Designing a minibinder for a phasin domain-containing protein

A single phenylalanine is the only aromatic residue at this site, set among alanines, methionines and other nonpolar side chains, with charged residues nearby. The site is mostly helical and belongs to a phasin domain-containing protein from a marine sediment metagenome. All structures and outcomes here are computed rather than measured, so experiments could tell a different story.

The target sequence is: MSDPAEFQRQMMDFLNKSSDLHRNMAEEATERGDNAVNAANKLTEMIAMAQKQKPDEEVTEKFGSAAMQIAQLMIIEASVARLEVALHTSTATLQTTILSAVAAAAIHIREGGMEFDFLTPRGPETPGKPN

The starting minibinder, 94 residues long, is: QDIEDEIADTLDEIEDEVDEDDDDDDDDDDDDDDDEEIKEILRLLAFILAVAKRRKKRAEERGDTDDAKFFDEIKENLFIIAEFVYKWRPGRRR

In silico complex, binder last:
């Protein structure tokens, strides 16, 4: 049976590794989203330039239709990527917060709490020991 | 497939053009900026192609044939854009 120090080490290792994974995934999603925004902006710029240089030509209308469809896809890609960033960042932050709580609880158990009951719920119907 | 091959060929052509113009650094002016602009556009097209391939694969995995066809249309539109960029090039080679 593991002692509390072993449990705390295992929990801290898992939370630290998992939070790092989520931060890496957020970083990758950030890059994807930035690339998608850049692509959409560049395509929109190219549409405007083509309409200016070759107005009312069939090749410009064909290019504009194709480029607009792809720019809209890139906007959707950027929105999805931003949601992925928010999810991964929030998850990593929660895990870091839990990591800090686990570390603090383990220190209390080690230093002064021989039998620490904060993991066991206390009902208000046990008034005998208000320590 | 054809869009992928054309984008890859265009990237190779630009890289070969840069390498074979190393003895023609005599102008070392705006021409390098035009080559960099074309390379940037090709990188954007390659990124969009990668997104389309990923999205098509996901659509096929979930059995959504309508979405898979849509991403094939995206690939066709990339060919249209690549052709326009190649023919319209505001920069020049001398």
């Amino acid at each position: 049976m593991s002692d509390p120090a072993e449990f705390q080490r295992q929990m801290m290792d898992f939370l630290n590794k998992s939070s790092d994974l989520h931060r890496n995934m957020a970083e990758e999603a950030t890059e994807r989203g930035d690339n998608a925004v850049n692509a959409a902006n560049k395509l929109t710029e190219m549409i405007a330039m083509a309409q200016k240089q070759k107005p009312d030509e069939e090749v410009t209308e064909k290019f504009g239709s194709a480029a607009m469809q792809i720019a809209q896809l890139m906007i959707i890609e950027a929105s999805v990527a931003r949601l992925e960033v928010a999810l991964h960042t929030s998850t990593a932050t929660l895990q870091t917060t839990i990591l800090s709580a686990v570390a603090a609880a383990a220190i209390h158990i080690r230093e002064g709490g021989m039998e620490f009951d904060f993991l066991t719920p206390r009902g208000p119907e046990t008034p005998g020991k208000p320590n | 497939q054809d869009i992928e091959d054309e984008i890859a060929d265009t990237l190779d052509e630009i890289e070969d053009e840069v390498d074979e113009d190393d003895d023609d650094d005599d102008d070392d002016d705006d021409d390098d900026d035009d080559d960099e602009e074309i390379k940037e556009i090709l990188r954007l097209l390659a990124f969009i192609l990668a997104v389309a391939k990923r999205r098509k694969k996901r659509a096929e995995e979930r059995g959504d044939t309508d979405d898979a066809k849509f991403f094939d249309e995206i690939k066709e539109n990339l060919f249209i854009i690549a052709e326009f960029v190649y023919k319209w090039r505001p920069g020049r080679r001398r």

The binder meets the target with its second and third helices. Helix 2 lies along target A39, K42, M74 and E77, while helix 3 runs from target L73 past the phenylalanine, F63, toward K54. Every change below is made in the binder. Each candidate is compared with the reference, the best design so far, which at first is the starting design.

Does predicted binding rise after E37->L + W88->L? E37, in helix 2, forms a salt bridge with target K42, and W88, in helix 3, rests against target Q53 and K54. No, it falls, and the candidate has no reliable pose. Leucine can neither pair with a lysine's charge nor match the breadth of a tryptophan ring, so either change could be responsible.

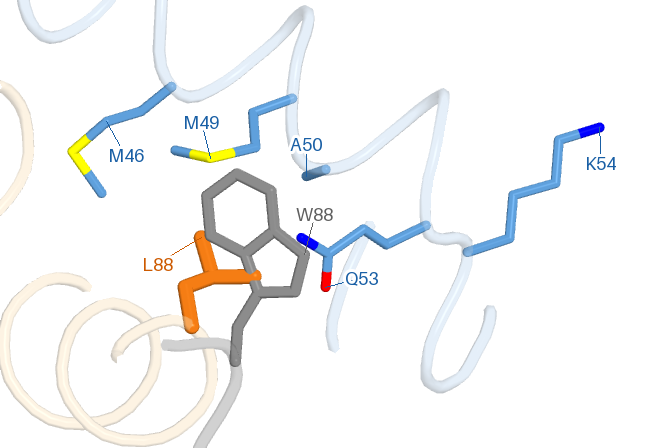
W88->L near target A50, Q53 and K54, with the old side chain gray, the new one orange and target residues blue. Only one of the repeated predictions is pictured each time, with dashes for its possible hydrogen bonds; some don't hold up in repeat predictions, and the text doesn't count them.

Should we expect E37->L + K39->F + W88->L to boost binding? Besides the same salt bridge and ring, this replaces K39, a helix 2 residue with no lasting target contact. No, expect a decline. The pose is again uncertain, and the added phenylalanine evidently does not make up for the other changes.

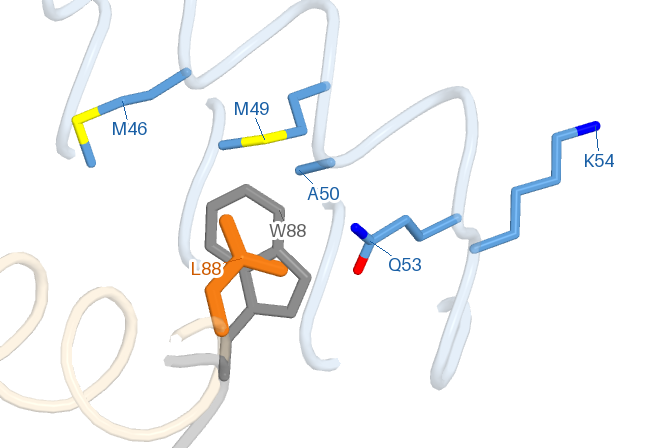
W88->L with target M46, M49, A50, Q53 and K54.

Suppose F84->Y is introduced in helix 3, where the binder's phenylalanine packs against target A50, V59 and F63. What happens to binding? It is predicted to improve, and this candidate becomes the reference. Y84 keeps A50 and F63, though the contact with V59 drops away. Tyrosine preserves the aromatic ring and adds a hydroxyl that may suit a partly exposed position, but no new contact accounts for the gain.

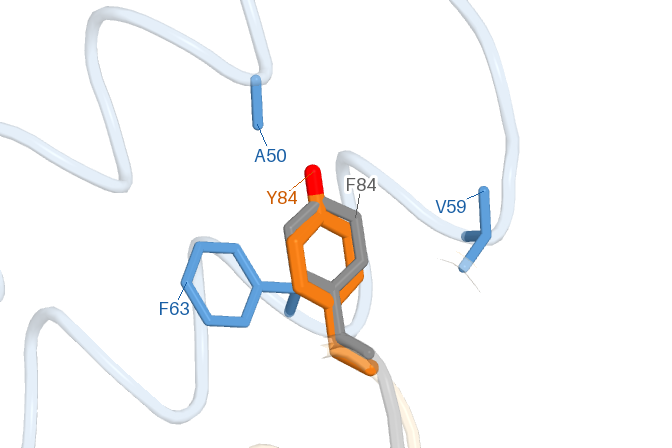
F84->Y with target A50, V59 and F63.

Does modelled binding rise after W88->L alone, now that the tryptophan only grazes target K54? No, it falls, and the pose becomes unreliable. Here the loss belongs to this one change, although so faint a contact hardly explains it. The large ring may help shape the end of helix 3.

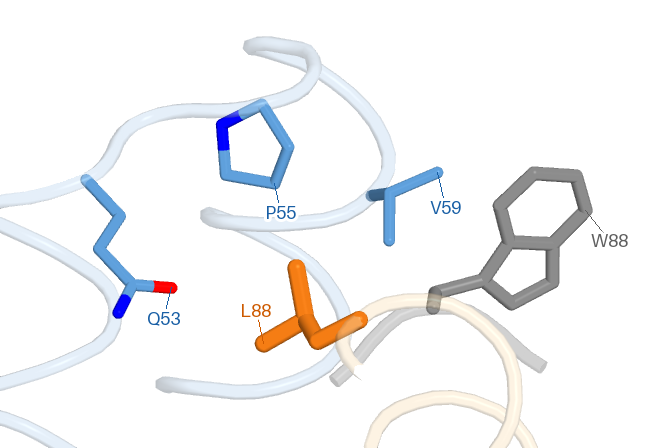
W88->L with target Q53, P55 and V59.

Should we expect a boost from I41->V + W88->L? In this reference I41, in helix 2, has no consistent partner on the target, and W88 just brushes target K54. No, expect weaker binding, with no dependable pose. Since W88->L is unfavorable by itself, we learn little about shortening I41.

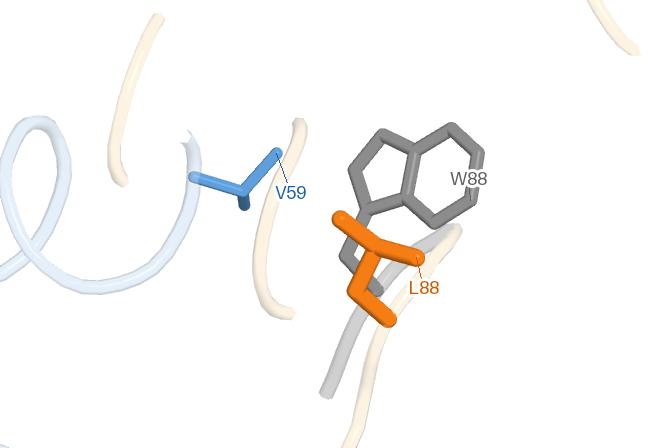
W88->L with target V59.

Suppose we make I81->Y, in the middle of the contact face of helix 3, where isoleucine packs against target F63, A66 and A67. How does binding respond? It is predicted to weaken sharply, and no convincing pose emerges. Alanines leave a shallow, nonpolar floor for the partner helix to approach closely, and a long tyrosine with a polar tip probably cannot fit there.

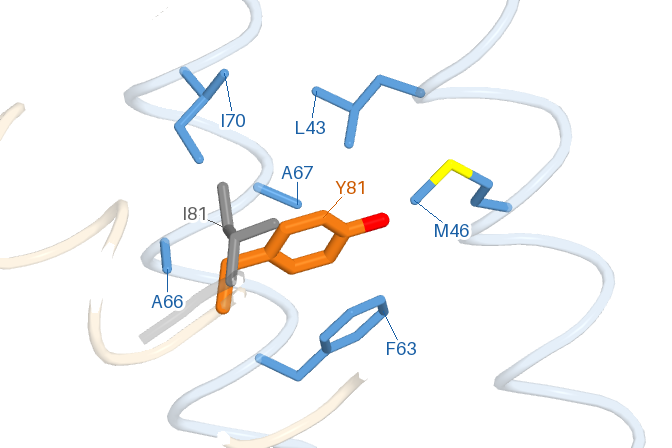
I81->Y with target L43, F63, A66, A67 and I70.

Does computed binding rise after R58->N + I81->M + Y84->M? R58, in helix 2, makes no regular target contact, while I81 lies on target F63, A66 and A67, and Y84 on target A50 and F63. No, it falls a long way, and the pose is unresolved. Methionine is nonpolar but flexible, so it may replace a branched side chain and a flat ring poorly. The three changes cannot be judged separately.

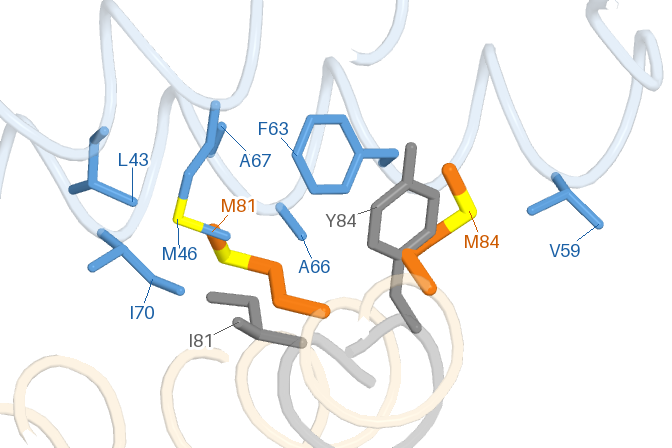
I81->M + Y84->M with target M46, V59, F63, A66 and A67.

Should we expect I74->Y + R92->E to boost binding? I74, in helix 3, touches target Q69, I70 and L73, and R92 sits in the tail without a stable target contact. Yes, a boost is predicted, and this becomes the reference. Y74 packs against I70 and L73 but no longer Q69, and E92 stays free of the target. The ring may cover that patch well, or the charge reversal may help the arginine-rich tail. The contacts do not decide between them.

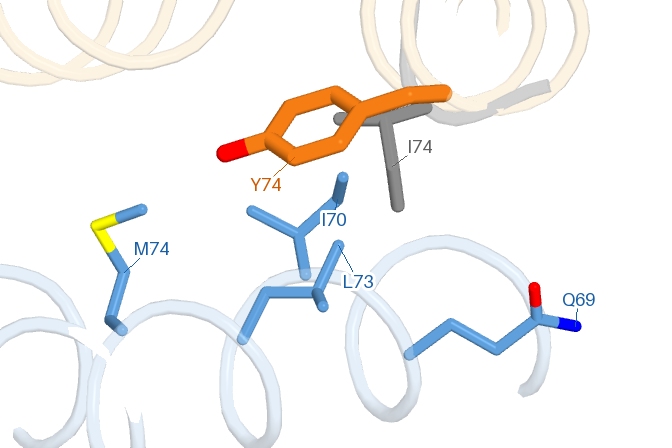
I74->Y with target Q69, I70, L73 and M74.

Suppose R55->L + W88->L is introduced. R55, in helix 2, forms a salt bridge with target E77, and W88 now has no persistent target contact. What becomes of binding? It would probably weaken greatly, and the model cannot place the binder with confidence. Leucine leaves the glutamate without one of its positive partners, a plausible cost, but W88->L clouds the attribution.

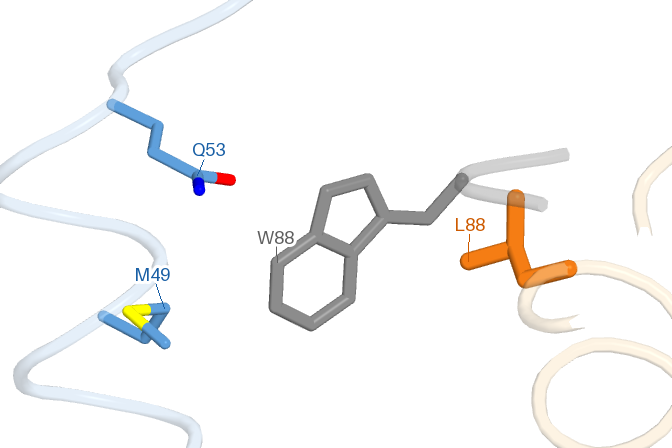
W88->L with target M49 and Q53, the candidate laid onto the earlier design's pose.

Does predicted binding rise after T10->A + W88->L + G91->N? T10 is in helix 1, W88 in helix 3 and G91 in the tail, and none holds a steady contact with the target. No, it falls steeply, with no trustworthy pose. Lost contacts cannot explain this, so an effect on the binder's own shape is possible, with W88->L a suspect from its earlier showing.

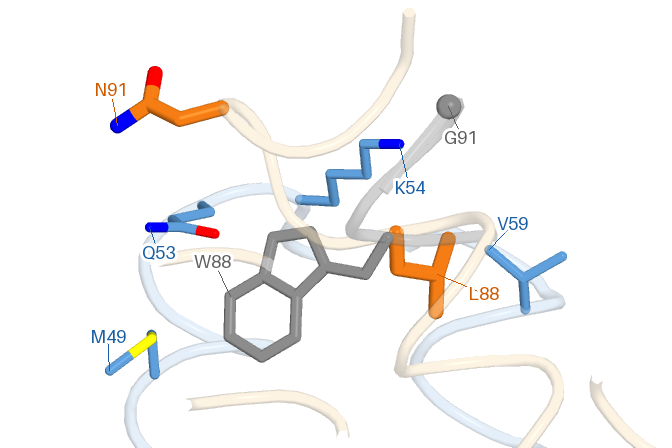
W88->L + G91->N with target M49, Q53, K54 and V59.

Should we expect a boost from N77->Q + W88->L? N77, in helix 3, packs against target A66 and I70 and hydrogen bonds to target Q69, while W88 has no fixed partner. No, expect a large decline and an uncertain pose. Glutamine keeps the amide but carries it one carbon farther out, which could spoil a close fit. Again, the tryptophan change may account for much of the loss.

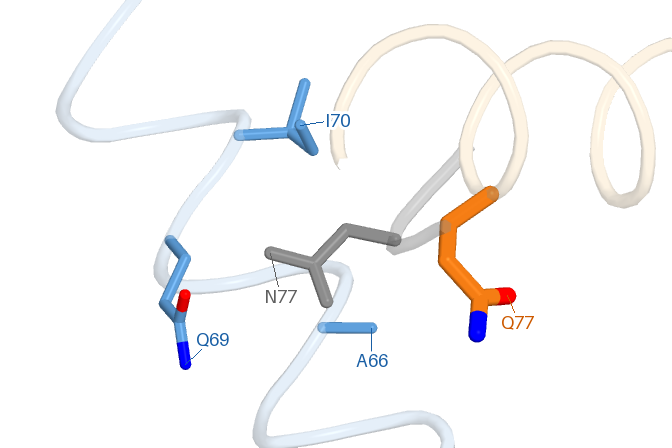
N77->Q with target A66, Q69 and I70, the candidate laid onto the earlier design's pose.

Suppose we introduce L44->A + A46->R + Y74->Q. In helix 2, L44 lies against target A39 and K42 and the binder's A46 has no lasting target contact, while in helix 3, Y74 covers target I70 and L73. What happens to binding? It is predicted to improve greatly, making this the reference.

A44 and Q74 keep their predecessors' partners, and R46 makes no steady contact. Elsewhere, binder E40 gains packing against target K42, and binder I48 against target L43. Smaller side chains may let the helices settle closer to the target, although this candidate cannot assign the credit to any one change.

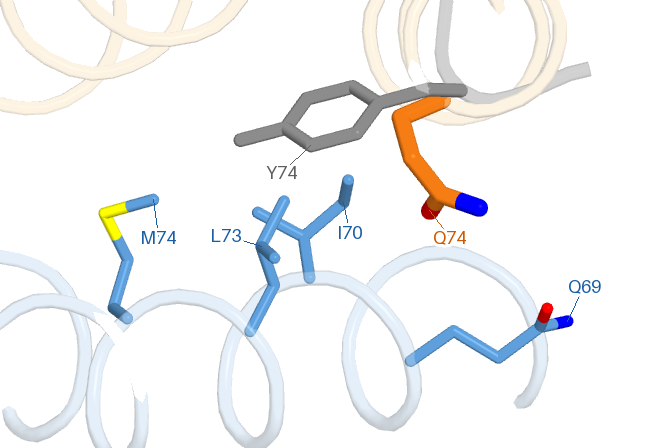
Y74->Q with target Q69, I70, L73 and M74.

Does modelled binding rise after E40->L + I81->L? E40, in helix 2, both packs against target K42 and forms a salt bridge with it, and I81 now touches target L43, F63, A66, A67 and I70. No, it falls heavily. L40 keeps the packing without the charge pair, which binder E37 takes up. L81 loses target L43, and binder Q74 slips off target I70. Leucine branches farther from the backbone than isoleucine and may fill this spot less well, though the missing glutamate could matter too.

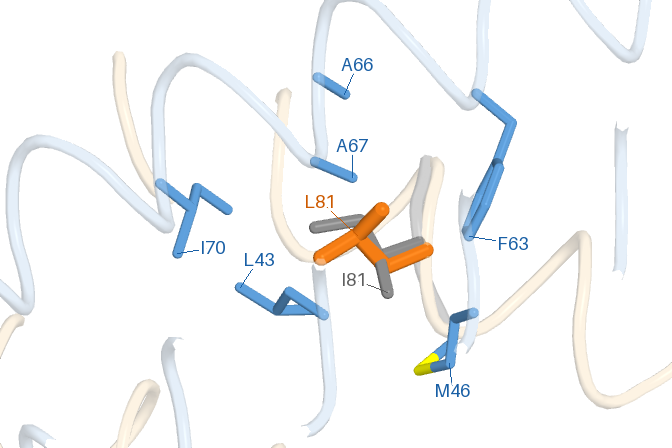
I81->L with target L43, F63, A66, A67 and I70.

Should we expect N77->D + W88->D to boost binding? N77 sits on target A66 and I70 with its hydrogen bond to target Q69, and W88 now rests on target P55. No, expect a large decline. D77 retains only A66, and D88 merely skims target Q53. Binder R55 picks up target L73, but Q74 loses that leucine and Y84 loses its regained contact with target V59. Aspartate lacks asparagine's hydrogen bond donor and is costly to bury, and it cannot cover a proline as a ring does, so both changes may contribute.

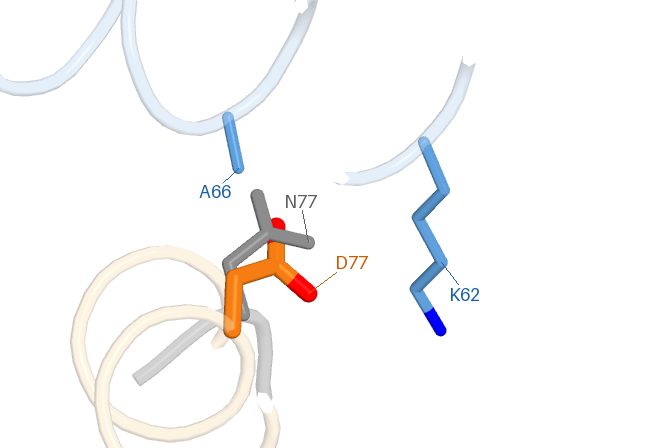
N77->D with target K62 and A66, the old binder laid onto the new pose.

Suppose V51->A + Y84->R is introduced. V51, in helix 2, packs against target M74 and E77, and Y84 against target A50, V59 and F63. How does binding fare? It would probably weaken. A51 scarcely reaches M74, and R84 keeps only F63. Binder F71, Q74 and W88 also lose target L73, I70 and P55, respectively. Thinner nonpolar packing on both helices is a likely cause.

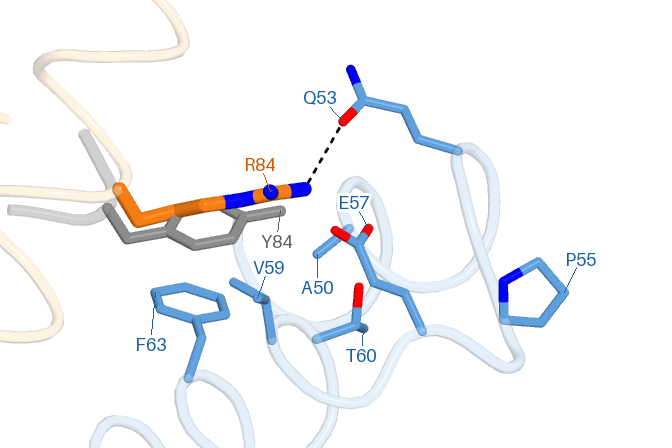
Y84->R with target A50, P55, V59 and F63.

Does computed binding rise after Q74->Y, where the binder's glutamine lies on target I70 and L73? No, it falls, even though the tyrosine keeps both and also reaches target M74. Touching more of the target is not necessarily better, and the rigid ring may hinder close seating in this background. The result suggests that glutamine contributed to the earlier three-change gain.

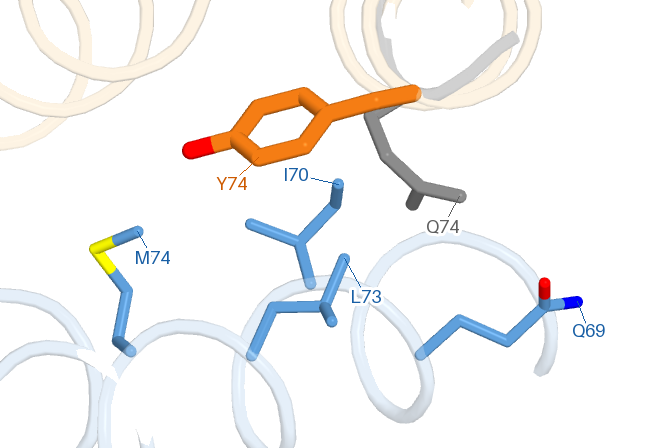
Q74->Y with target Q69, I70, L73 and M74.

Should we expect a boost from G91->N, at a tail position with no regular target contact? No, expect essentially no change, and the reference stays. N91 also finds no partner, which fits a position outside the interface. This makes it a less likely cause of the earlier loss with T10->A and W88->L.

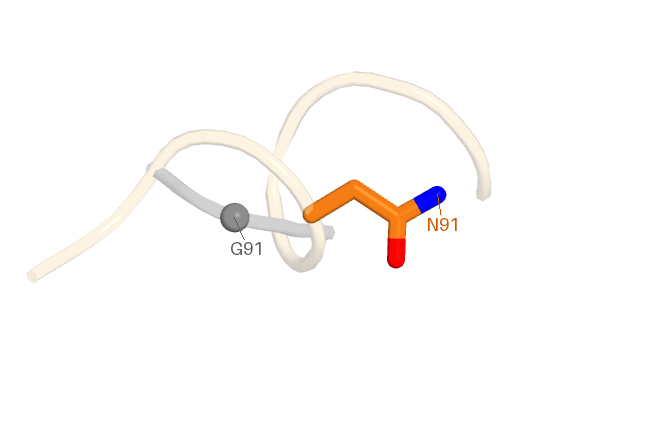
G91->N, with no target residue close enough to be drawn.

The best design overall carries L44->A + A46->R + I74->Q + F84->Y + R92->E relative to the start. It is predicted to bind far better than the starting design, with a confidently modelled interface.

Its sequence is: QDIEDEIADTLDEIEDEVDEDDDDDDDDDDDDDDDEEIKEILRALRFILAVAKRRKKRAEERGDTDDAKFFDEQKENLFIIAEYVYKWRPGERR

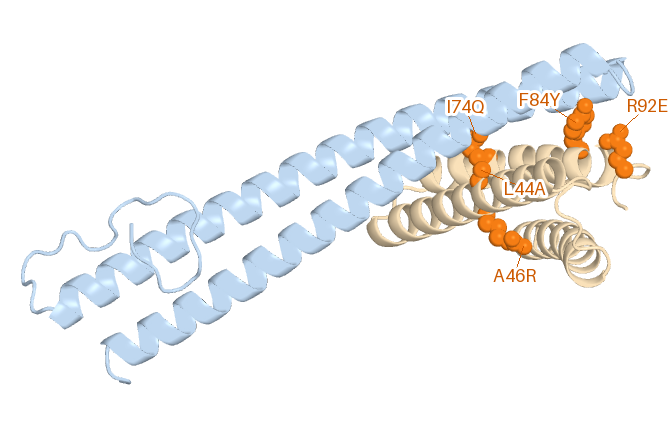
The final complex, with the target pale blue, the binder pale orange and side chains that differ from the start as orange spheres.

What does this target want from a binder? The predictions favor two helices with closely fitted nonpolar faces and charge pairs at the margins. On helix 3, they favor isoleucine at 81, against target L43, F63, A66, A67 and I70, and tyrosine over phenylalanine at 84, against target A50, V59 and F63. Position 77 appears to suit a short, neutral amide that can hydrogen bond to target Q69. Glutamine is preferred to tyrosine at 74, and tryptophan to leucine at 88, even when the ring's contact is faint.

On helix 2, the favored design places F47, I48 and V51 around target M74, with a small alanine at 44 facing target A39 and K42. Binder E40 pairs with target K42, and binder R54 and R55 with target E77, though none of these was tested alone.

The clearest things to avoid, by these predictions, are tyrosine at 81, leucine at 88 and, in the final background, tyrosine at 74. Other replacements at 81, charges at 77 or 84, trimming V51 and removing salt bridges also look unfavorable, with less certainty because they were tried only in combination.